The target is a bacterial DUF3047 domain-containing protein.

Target sequence: MPLARWSTDSAEIVERIAFRLRAEAPANSRLLLWARHGRSVLLHLTSLRVSIRNGWLLANLLVETEPTGRRLLQFVLYLGDDGDSDGTRAGATIHTDSREGGQLVQLWGEDLQRAVWDGVLDIVEGSLHLAESRHRGLPLSLLGFSCSGNQLHVDIQAGEGA

Starting binder sequence: MRRRIEKIRVGENEIEYEIEIGDDYIKAEIYFRRKRTGTPWKFRLRFFRGFYWLLYRFLDRIRRYAEE

In silico complex, binder last:
């Protein structure tokens, strides 16, 4: 049973997350304004950094409002490591080291984490296309995704048992 | 406690979901045939229970993928 692994580094993940953050705003600028329900927030896209640890994907972004100033938010996805053969156990949280950061998370955290997740999903979907191209005519099974070796991995099985 | 939700057909491609909800997890098996290529797909996913939105977002993406 052939298993194909598609792996992506942090640079491509940064690009996908940045694309998704821009999809919520019309500007072609390095500083994005998100506005909703009478509130706004500035996103410093050039500050976006992605770190990949065993089991974890971490995205750091500077986020700014007038009341709170510029605060670093860390978006955390648990995606599992190479040893999890039962598929991905995914979870999400947002860390901050300040009370003002907590206020930002309360107001904007879900929308921002959704964009981070969408960026990861872009990569997963790309792997589906590549697997179909490589294994034309075979049934395919997405076994999961994981983080190890400073990479995001997507594991796809082709043929019998898929 | 485990609860199995029977197959749910969505859209023209008739995507089938088998969802198990446990005390601390959501496990989903998803079956579809991609419209453009005819490829039969099977997905096996598990999410921590408090993060239903991760699964919903994924399912929305898969619905579109299946119908392309």
């Amino acid at each position: 049973m052939p298993l194909a692994r598609w792996s992506t580094d942090s640079a491509e993940i940064v690009e996908r997350i940045a694309f998704r953050l821009r999809a919520e705003a019309p500007a072609n600028s390095r500083l994005l304004l998100w506005a909703r329900h009478g509130r706004s927030v500035l996103l410093h896209l050039t500050s976006l950094r992605v770190s990949i640890r065993n089991g974890w994907l971490l995205a750091n972004l500077l986020v700014e409002t007038e009341p709170t100033g510029r605060r670093l938010l860390q978006f955390v996805l648990y995606l599992g490591d190479d040893g999890d053969s039962d598929g991905t156990r995914a979870g999400a949280t947002i860390h901050t080291d300040s009370r003002e950061g907590g206020q930002l998370v309360q107001l904007w955290g879900e929308d921002l984490q959704r964009a981070v997740w969408d960026g990861v999903l872009d990569i997963v979907e790309g792997s589906l296309h590549l697997a179909e191209s490589r294994h034309r005519g075979l049934p395919l099974s997405l076994l999961g995704f994981s983080c190890s070796g400073n990479q995001l991995h997507v594991d796809i099985q082709a043929g019998e048992g898929a | 406690m485990r609860r199995r939700i029977e197959k749910i057909r969505v859209g023209e491609n008739e995507i089938e979901y088998e969802i198990e909800i446990g005390d601390d997890y959501i496990k989903a098996e998803i079956y579809f045939r991609r419209k453009r290529t005819g490829t039969p797909w099977k997905f096996r996913l598990r999410f921590f229970r408090g993060f239903y939105w991760l699964l919903y977002r994924f399912l929305d993406r898969i619905r579109r993928y299946a119908e392309e």

All structures and binding effects described here are computed, not measured.

## Variant 1

With p.Lys42Ser and p.Leu45Tyr in its fourth strand and p.Arg57Ser in its helix, the binder ranks far worse than the starting design. No reliable complex emerges. Originally, binder Lys42 pairs through its backbone with target Leu140 and Leu142, binder Leu45 grazes the surface, and binder Arg57 forms a salt bridge with target Asp118. Serine is probably too short to replace that bridge, but no edit can be singled out.

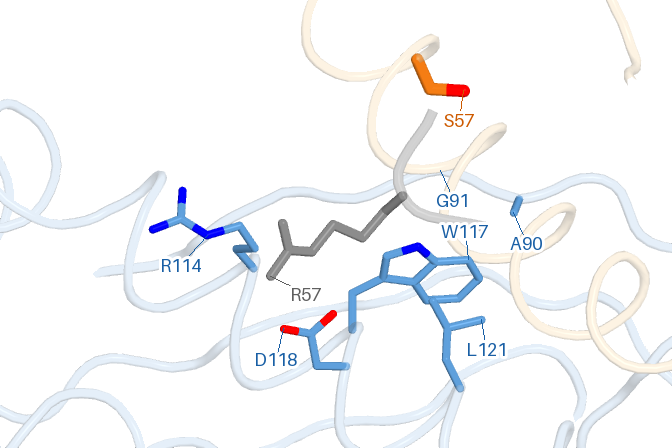
Binder p.Arg57Ser is overlaid on the earlier pose, with the old side chain gray, the new one orange, and target residues including Arg114, Trp117 and Asp118 blue. Throughout, dashed lines are the polar contacts of just the one model drawn; the text counts only contacts that most of the models share.

## Variant 2

Combining p.Arg46Gln in the fourth strand with p.Leu54Met and p.Arg61Gln in the helix is expected to enhance affinity. Binder Arg46 sits against the like charge of target Arg89, whereas glutamine hydrogen-bonds to it, and binder Asp24 and Tyr25 now engage it too. Binder Gln61 replaces salt bridges to target Asp122 and Glu125 with hydrogen bonds and removes a positive charge near target Arg20. Binder Met54 keeps leucine's contacts. Reduced repulsion plausibly explains the gain, and all three edits carry forward.

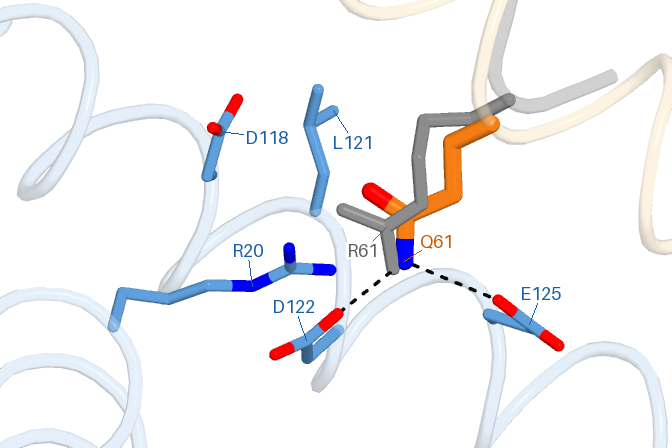
Binder p.Arg61Gln is shown with target Arg20, Asp122 and Glu125.

## Variant 3

The helix edits p.Met54Leu, p.Arg57His and p.Phe58Tyr rank far worse than the best design so far, variant 2, and leave the binding mode uncertain. Leucine merely restores the starting residue. Likelier causes are histidine giving up the salt bridge to target Asp118, or tyrosine bringing a hydroxyl among the nonpolar target residues Leu121, Leu142 and Phe145.

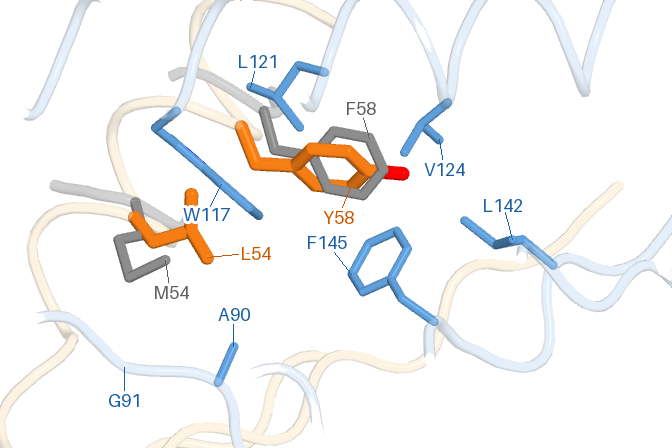
Binder p.Met54Leu and p.Phe58Tyr are overlaid on the earlier pose, near target Trp117, Leu121, Leu142 and Phe145.

## Variant 4

Late in the helix, p.Tyr65Phe leaves predicted affinity about the same and is not kept. The ring still rests on target Glu125, Leu128 and His129. Its hydrogen bond to target Glu132 goes, but binder Trp41 gains one there, perhaps compensating.

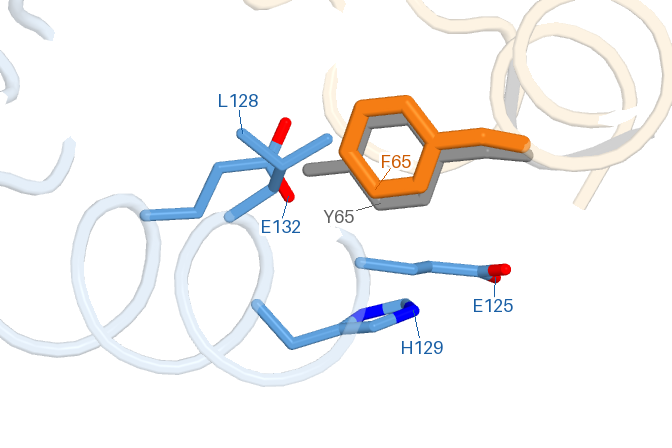
Binder p.Tyr65Phe appears beside target Glu125, Leu128, His129 and Glu132.

## Variant 5

The fourth-strand edit p.Pro40Val is expected to make a stronger binder. Backbone pairing with target Leu140 persists, contact with target Pro139 goes, and binder Trp41 now reaches target Ala131. Valine suits a β-strand better than proline, so the benefit may lie in backbone geometry. This becomes the best design so far.

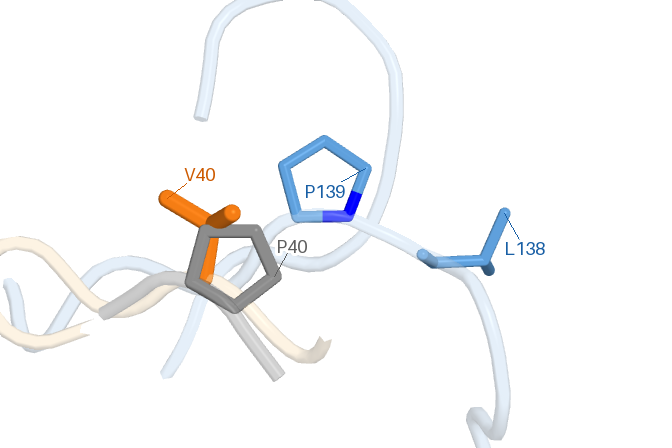
Binder p.Pro40Val is shown near target Leu138 and Pro139.

## Variant 6

Together, p.Thr39Asn in the fourth strand, p.Tyr65Phe in the helix and the C-terminal p.Glu68Gln rank about level with variant 5 and are dropped. Binder Asn39 gains hydrogen bonds to the target backbone at His135, Gly137 and Leu138. The edited residues also give up hydrogen bonds to target Glu132 and His129, so gains and losses may cancel.

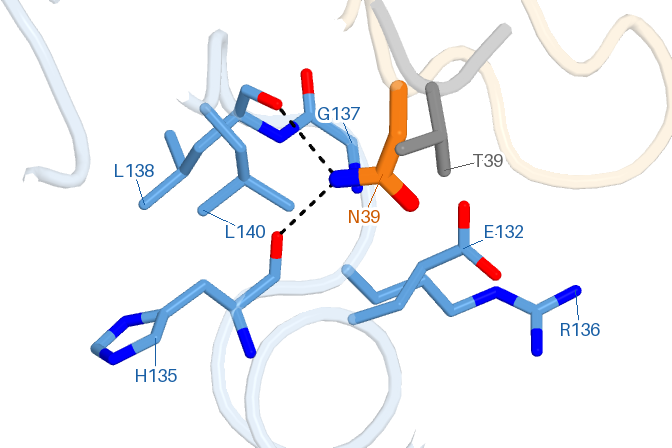
Binder p.Thr39Asn is shown with target Glu132, His135, Gly137 and Leu138.

## Variant 7

The strand edits p.Arg44Ser and p.Phe48Pro, with p.Tyr65Lys in the helix, are expected to reduce affinity sharply. The edited strand positions lose their backbone bonds to target Leu142 and Ala90, while lysine holds target His129 but leaves Leu128. Loosening both strand and helix may explain the size of the drop.

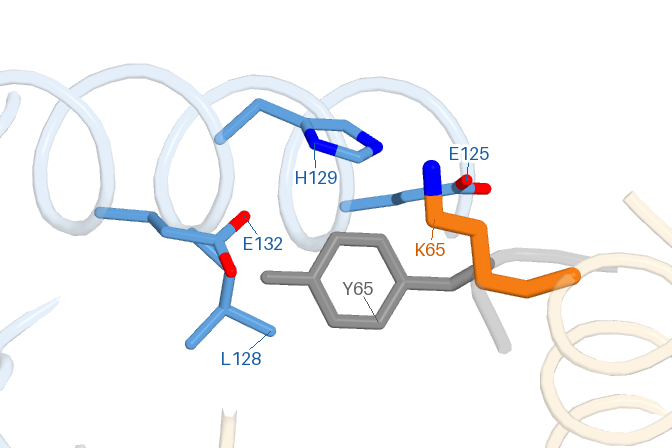
Binder p.Tyr65Lys appears with target Glu125, Leu128, His129 and Glu132.

## Variant 8

On its own, p.Phe43Leu in the fourth strand ranks worse. Phenylalanine spans target Leu128 in a helix and Leu142 in a strand, whereas leucine touches only the target strand, at Leu142, Leu143 and Phe145. The ring's reach seems to matter beyond simple hydrophobicity. Salt bridges from binder Asp24 and Arg34 also disappear.

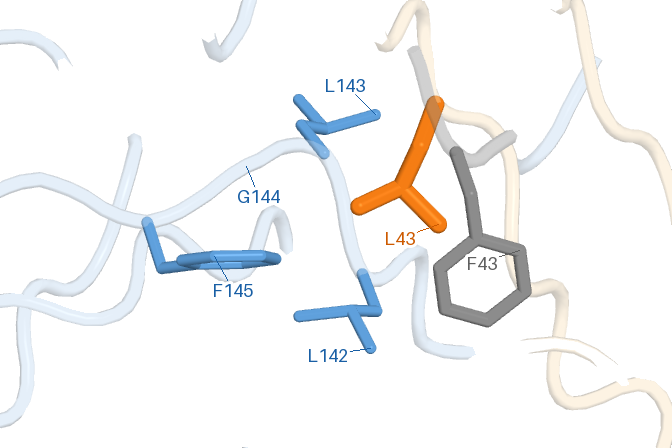
Binder p.Phe43Leu is shown by target Leu142, Leu143 and Phe145, with the old binder overlaid on the new pose.

## Variant 9

Predicted affinity hardly moves with the strand edits p.Lys42Arg and p.Gln46Glu plus the terminal p.Glu68Gln, so variant 5 stays. Binder Arg42 preserves the backbone pairing, Glu46 forms a salt bridge with target Arg89, and binder Gln68 hydrogen-bonds to target Glu125 where like charges sat before. These favorable-looking contacts do not explain the flat result.

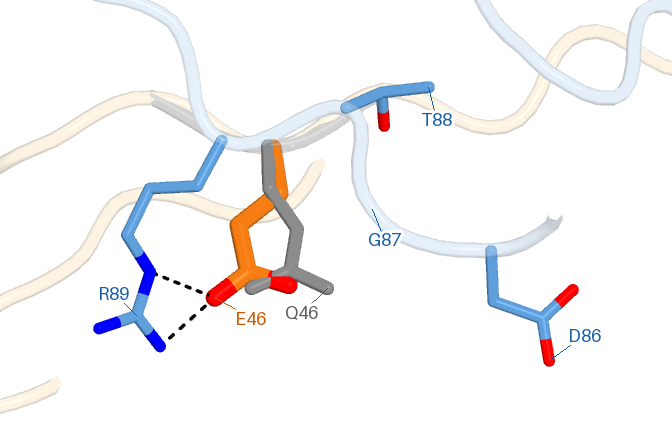
Binder p.Gln46Glu is shown along the target loop from Asp86 to Arg89.

## Variant 10

Made alone on variant 5, p.Tyr65Phe again ranks about the same and is not adopted. Hydrogen bonds to target Glu132 and the Leu128 backbone vanish while the ring's packing survives, suggesting that the hydroxyl is dispensable.

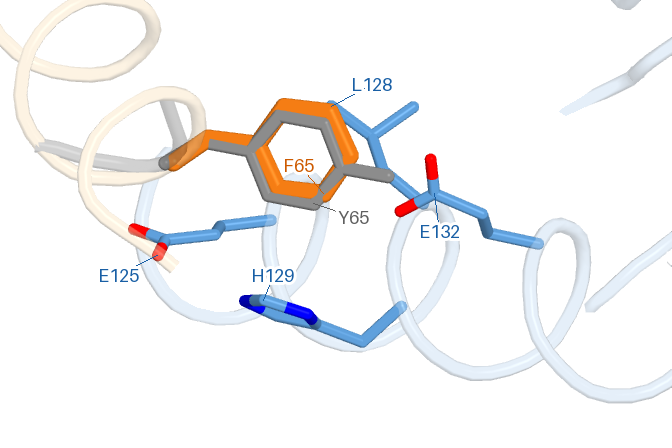
Binder p.Tyr65Phe is drawn among target Glu125, Leu128, His129 and Glu132.

## Variant 11

A design with p.Thr39Ser and p.Arg44Met in the strand and p.Arg57His in the helix is expected to be a much weaker binder. It docks differently, and these positions lose their respective bonds to target Glu132, Leu142 and Asp118. Replacing binder Arg57 again accompanies a large drop, though always alongside other edits.

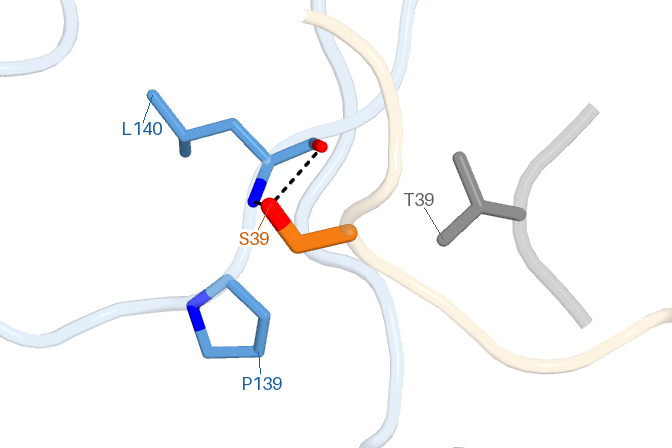
Binder p.Thr39Ser is shown with target Pro139 and Leu140, the old binder superposed on the new pose.

## Variant 12

The single strand edit p.Phe48Pro is expected to reduce affinity. Phenylalanine lies against target Tyr78 and Arg89 and pairs with the Ala90 backbone. Proline, lacking both the aromatic ring and an amide hydrogen, only touches target Ala90 and Gly91. The loss is smaller than in variant 7, suggesting that the other edits there added to it.

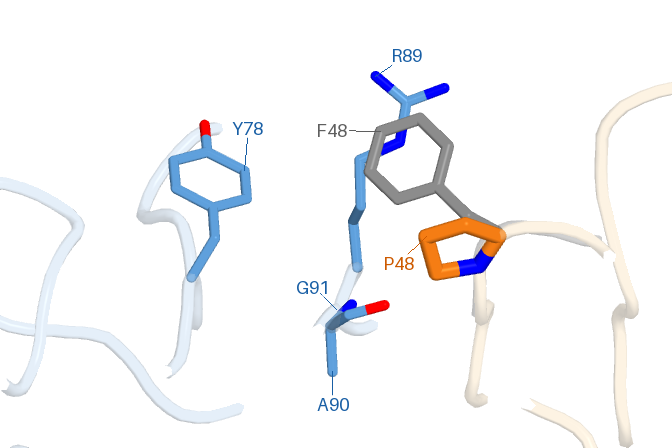
Binder p.Phe48Pro appears beside target Tyr78, Arg89, Ala90 and Gly91.

## Variant 13

The combination of p.Val40Ile in the strand, p.Phe51Ile in the following loop and p.Tyr65Leu in the helix ranks far worse. Binder Ile40 keeps its backbone pairing, but Ile51 loses target Ala92, and binder Leu65 retains only target His129. Aliphatic side chains may cover these surfaces less well than rings.

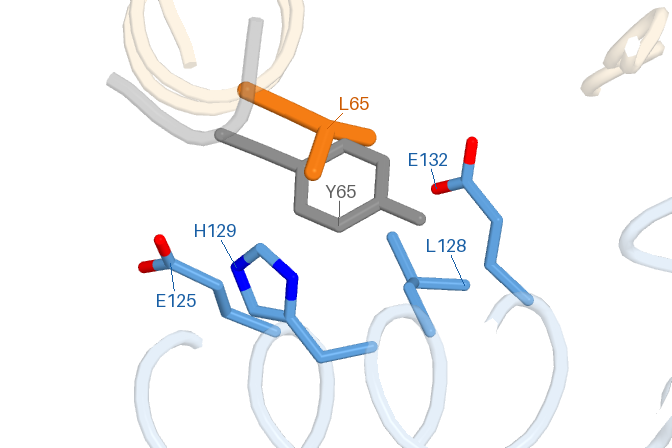
Binder p.Tyr65Leu is shown with target Glu125, Leu128, His129 and Glu132.

## Variant 14

With p.Arg34Phe in the third strand and p.Val40Glu and p.Lys42Met in the fourth, a weaker binder is expected. Backbone pairing holds at both fourth-strand positions, but phenylalanine cannot keep arginine's salt bridge to target Glu132. That loss could contribute, as could glutamate's lower strand preference.

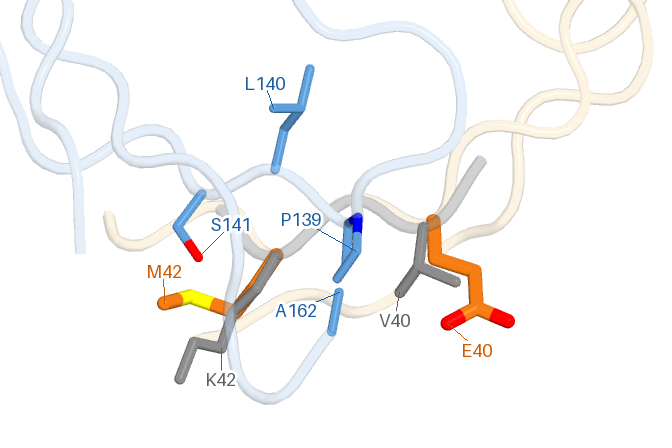
Binder p.Lys42Met and p.Val40Glu are drawn near target Pro139, Leu140 and Ser141.

## Variant 15

The edits p.Lys42Arg, p.Phe51Thr and p.Gln61Arg, spanning strand, loop and helix, rank worse. Binder Arg61 regains salt bridges to target Asp122 and Glu125 but again approaches target Arg20. Binder Thr51 offers target Gly91 and Ala92 a smaller surface. Either could be costly, whereas binder Arg42 appears tolerated in variant 9.

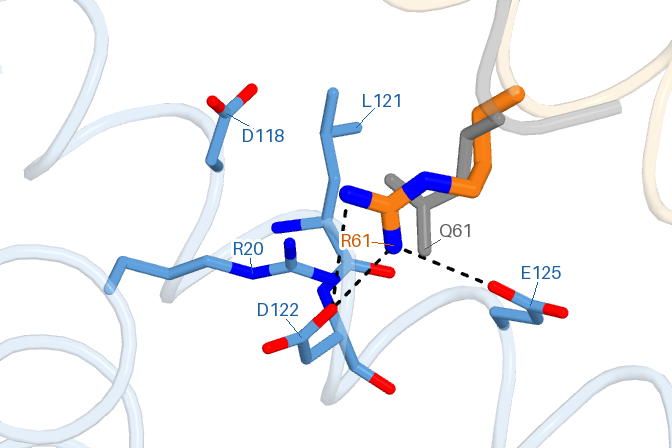
Binder p.Gln61Arg appears with target Arg20, Asp122 and Glu125.

## Variant 16

By itself, the strand edit p.Trp41Leu is expected to reduce affinity. Tryptophan covers target Leu128, Ala131, Leu140, Ser141 and Ile156, of which leucine reaches only Leu140. This broad, mostly nonpolar patch apparently calls for a large side chain.

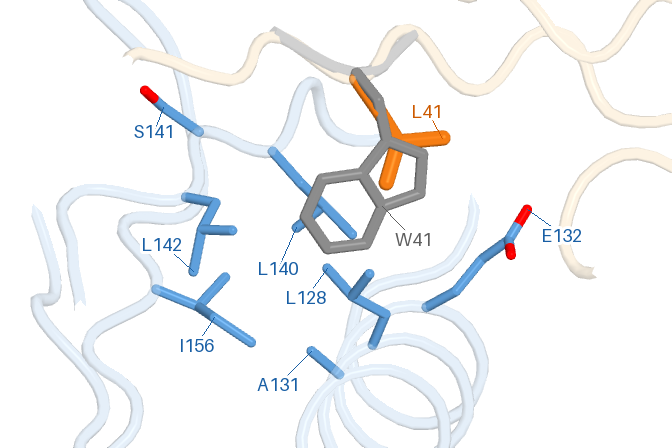
Binder p.Trp41Leu is shown among target Leu128, Ala131, Leu140 and Ile156.

## Variant 17

Editing the fourth strand with p.Val40Ala, p.Trp41Phe and p.Arg44Asn gives a variant that ranks far worse. The binder shifts, and none of these positions keeps a stable contact, ending their pairing with target Leu140 and Leu142. Poorer strand formers and a smaller ring may together unseat this edge.

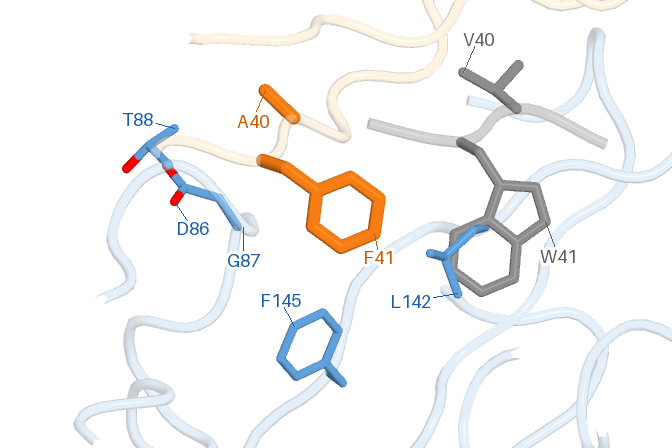
Binder p.Trp41Phe and p.Val40Ala are shown with target Thr88, Leu142 and Phe145, the old binder overlaid on the new pose.

## Variant 18

In the helix, p.Gln61Tyr, p.Ile62Val and p.Tyr65His are expected to reduce affinity greatly. Binder Tyr61 hydrogen-bonds to target Arg20 and Asp122 but leaves Glu125, and binder Val62 loses a marginal contact with target Leu128. Binder His65 keeps target Leu128 and Glu132 but releases Glu125 and His129. Thinner coverage of this target helix may be responsible.

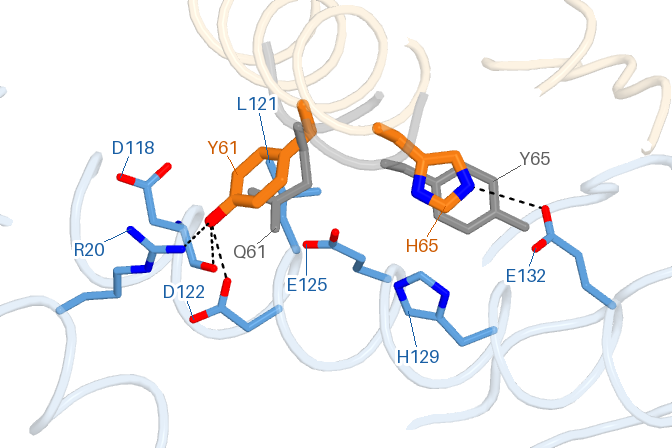
Binder p.Gln61Tyr and p.Tyr65His appear with target Arg20, Asp122, Glu125, His129 and Glu132.

## Variant 19

The strand edit p.Arg44Lys ranks about the same and is not retained. Both residues meet target Leu142 through the backbone, which probably explains why a similar side chain serves equally well.

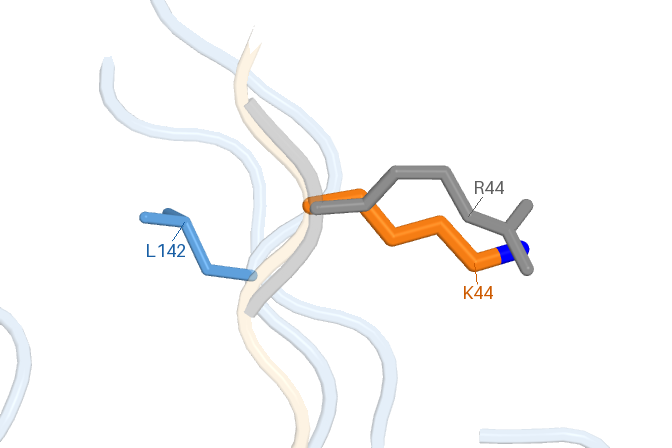
Binder p.Arg44Lys is shown beside target Leu142.

## What the target wants

The best design overall is variant 5, which carries p.Pro40Val, p.Arg46Gln, p.Leu54Met and p.Arg61Gln and is expected to be a stronger binder than the starting design.

Final binder sequence: MRRRIEKIRVGENEIEYEIEIGDDYIKAEIYFRRKRTGTVWKFRLQFFRGFYWMLYRFLDQIRRYAEE

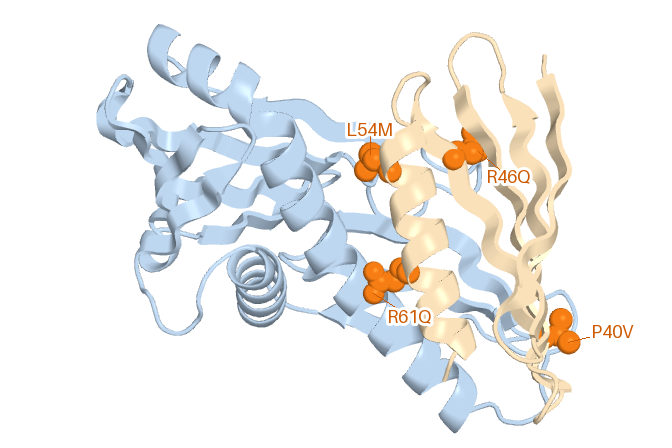
The final complex shows the target in pale blue and the binder in pale orange, with side chains changed from the start as orange spheres.

The predictions favor a binder strand, positions 40 to 48, whose backbone pairs with target Leu140, Leu142 and Ala90, with valine preferred to proline at 40. They also favor large aromatic side chains. Single edits support binder Trp41 and Phe43 around target Leu128, and binder Phe48 by target Tyr78. Tyrosine or phenylalanine serves at binder position 65, while support for Phe51 and Phe58 comes only from combined edits.

Combined edits also suggest glutamine at binder positions 46 and 61, near target Arg89 and Arg20, with glutamate tolerated at 46. They favor keeping binder Arg57 and Arg34 opposite target Asp118 and Glu132. The predictions discourage proline in the pairing strand, smaller replacements for the aromatic anchors, and arginine at binder positions 46 and 61.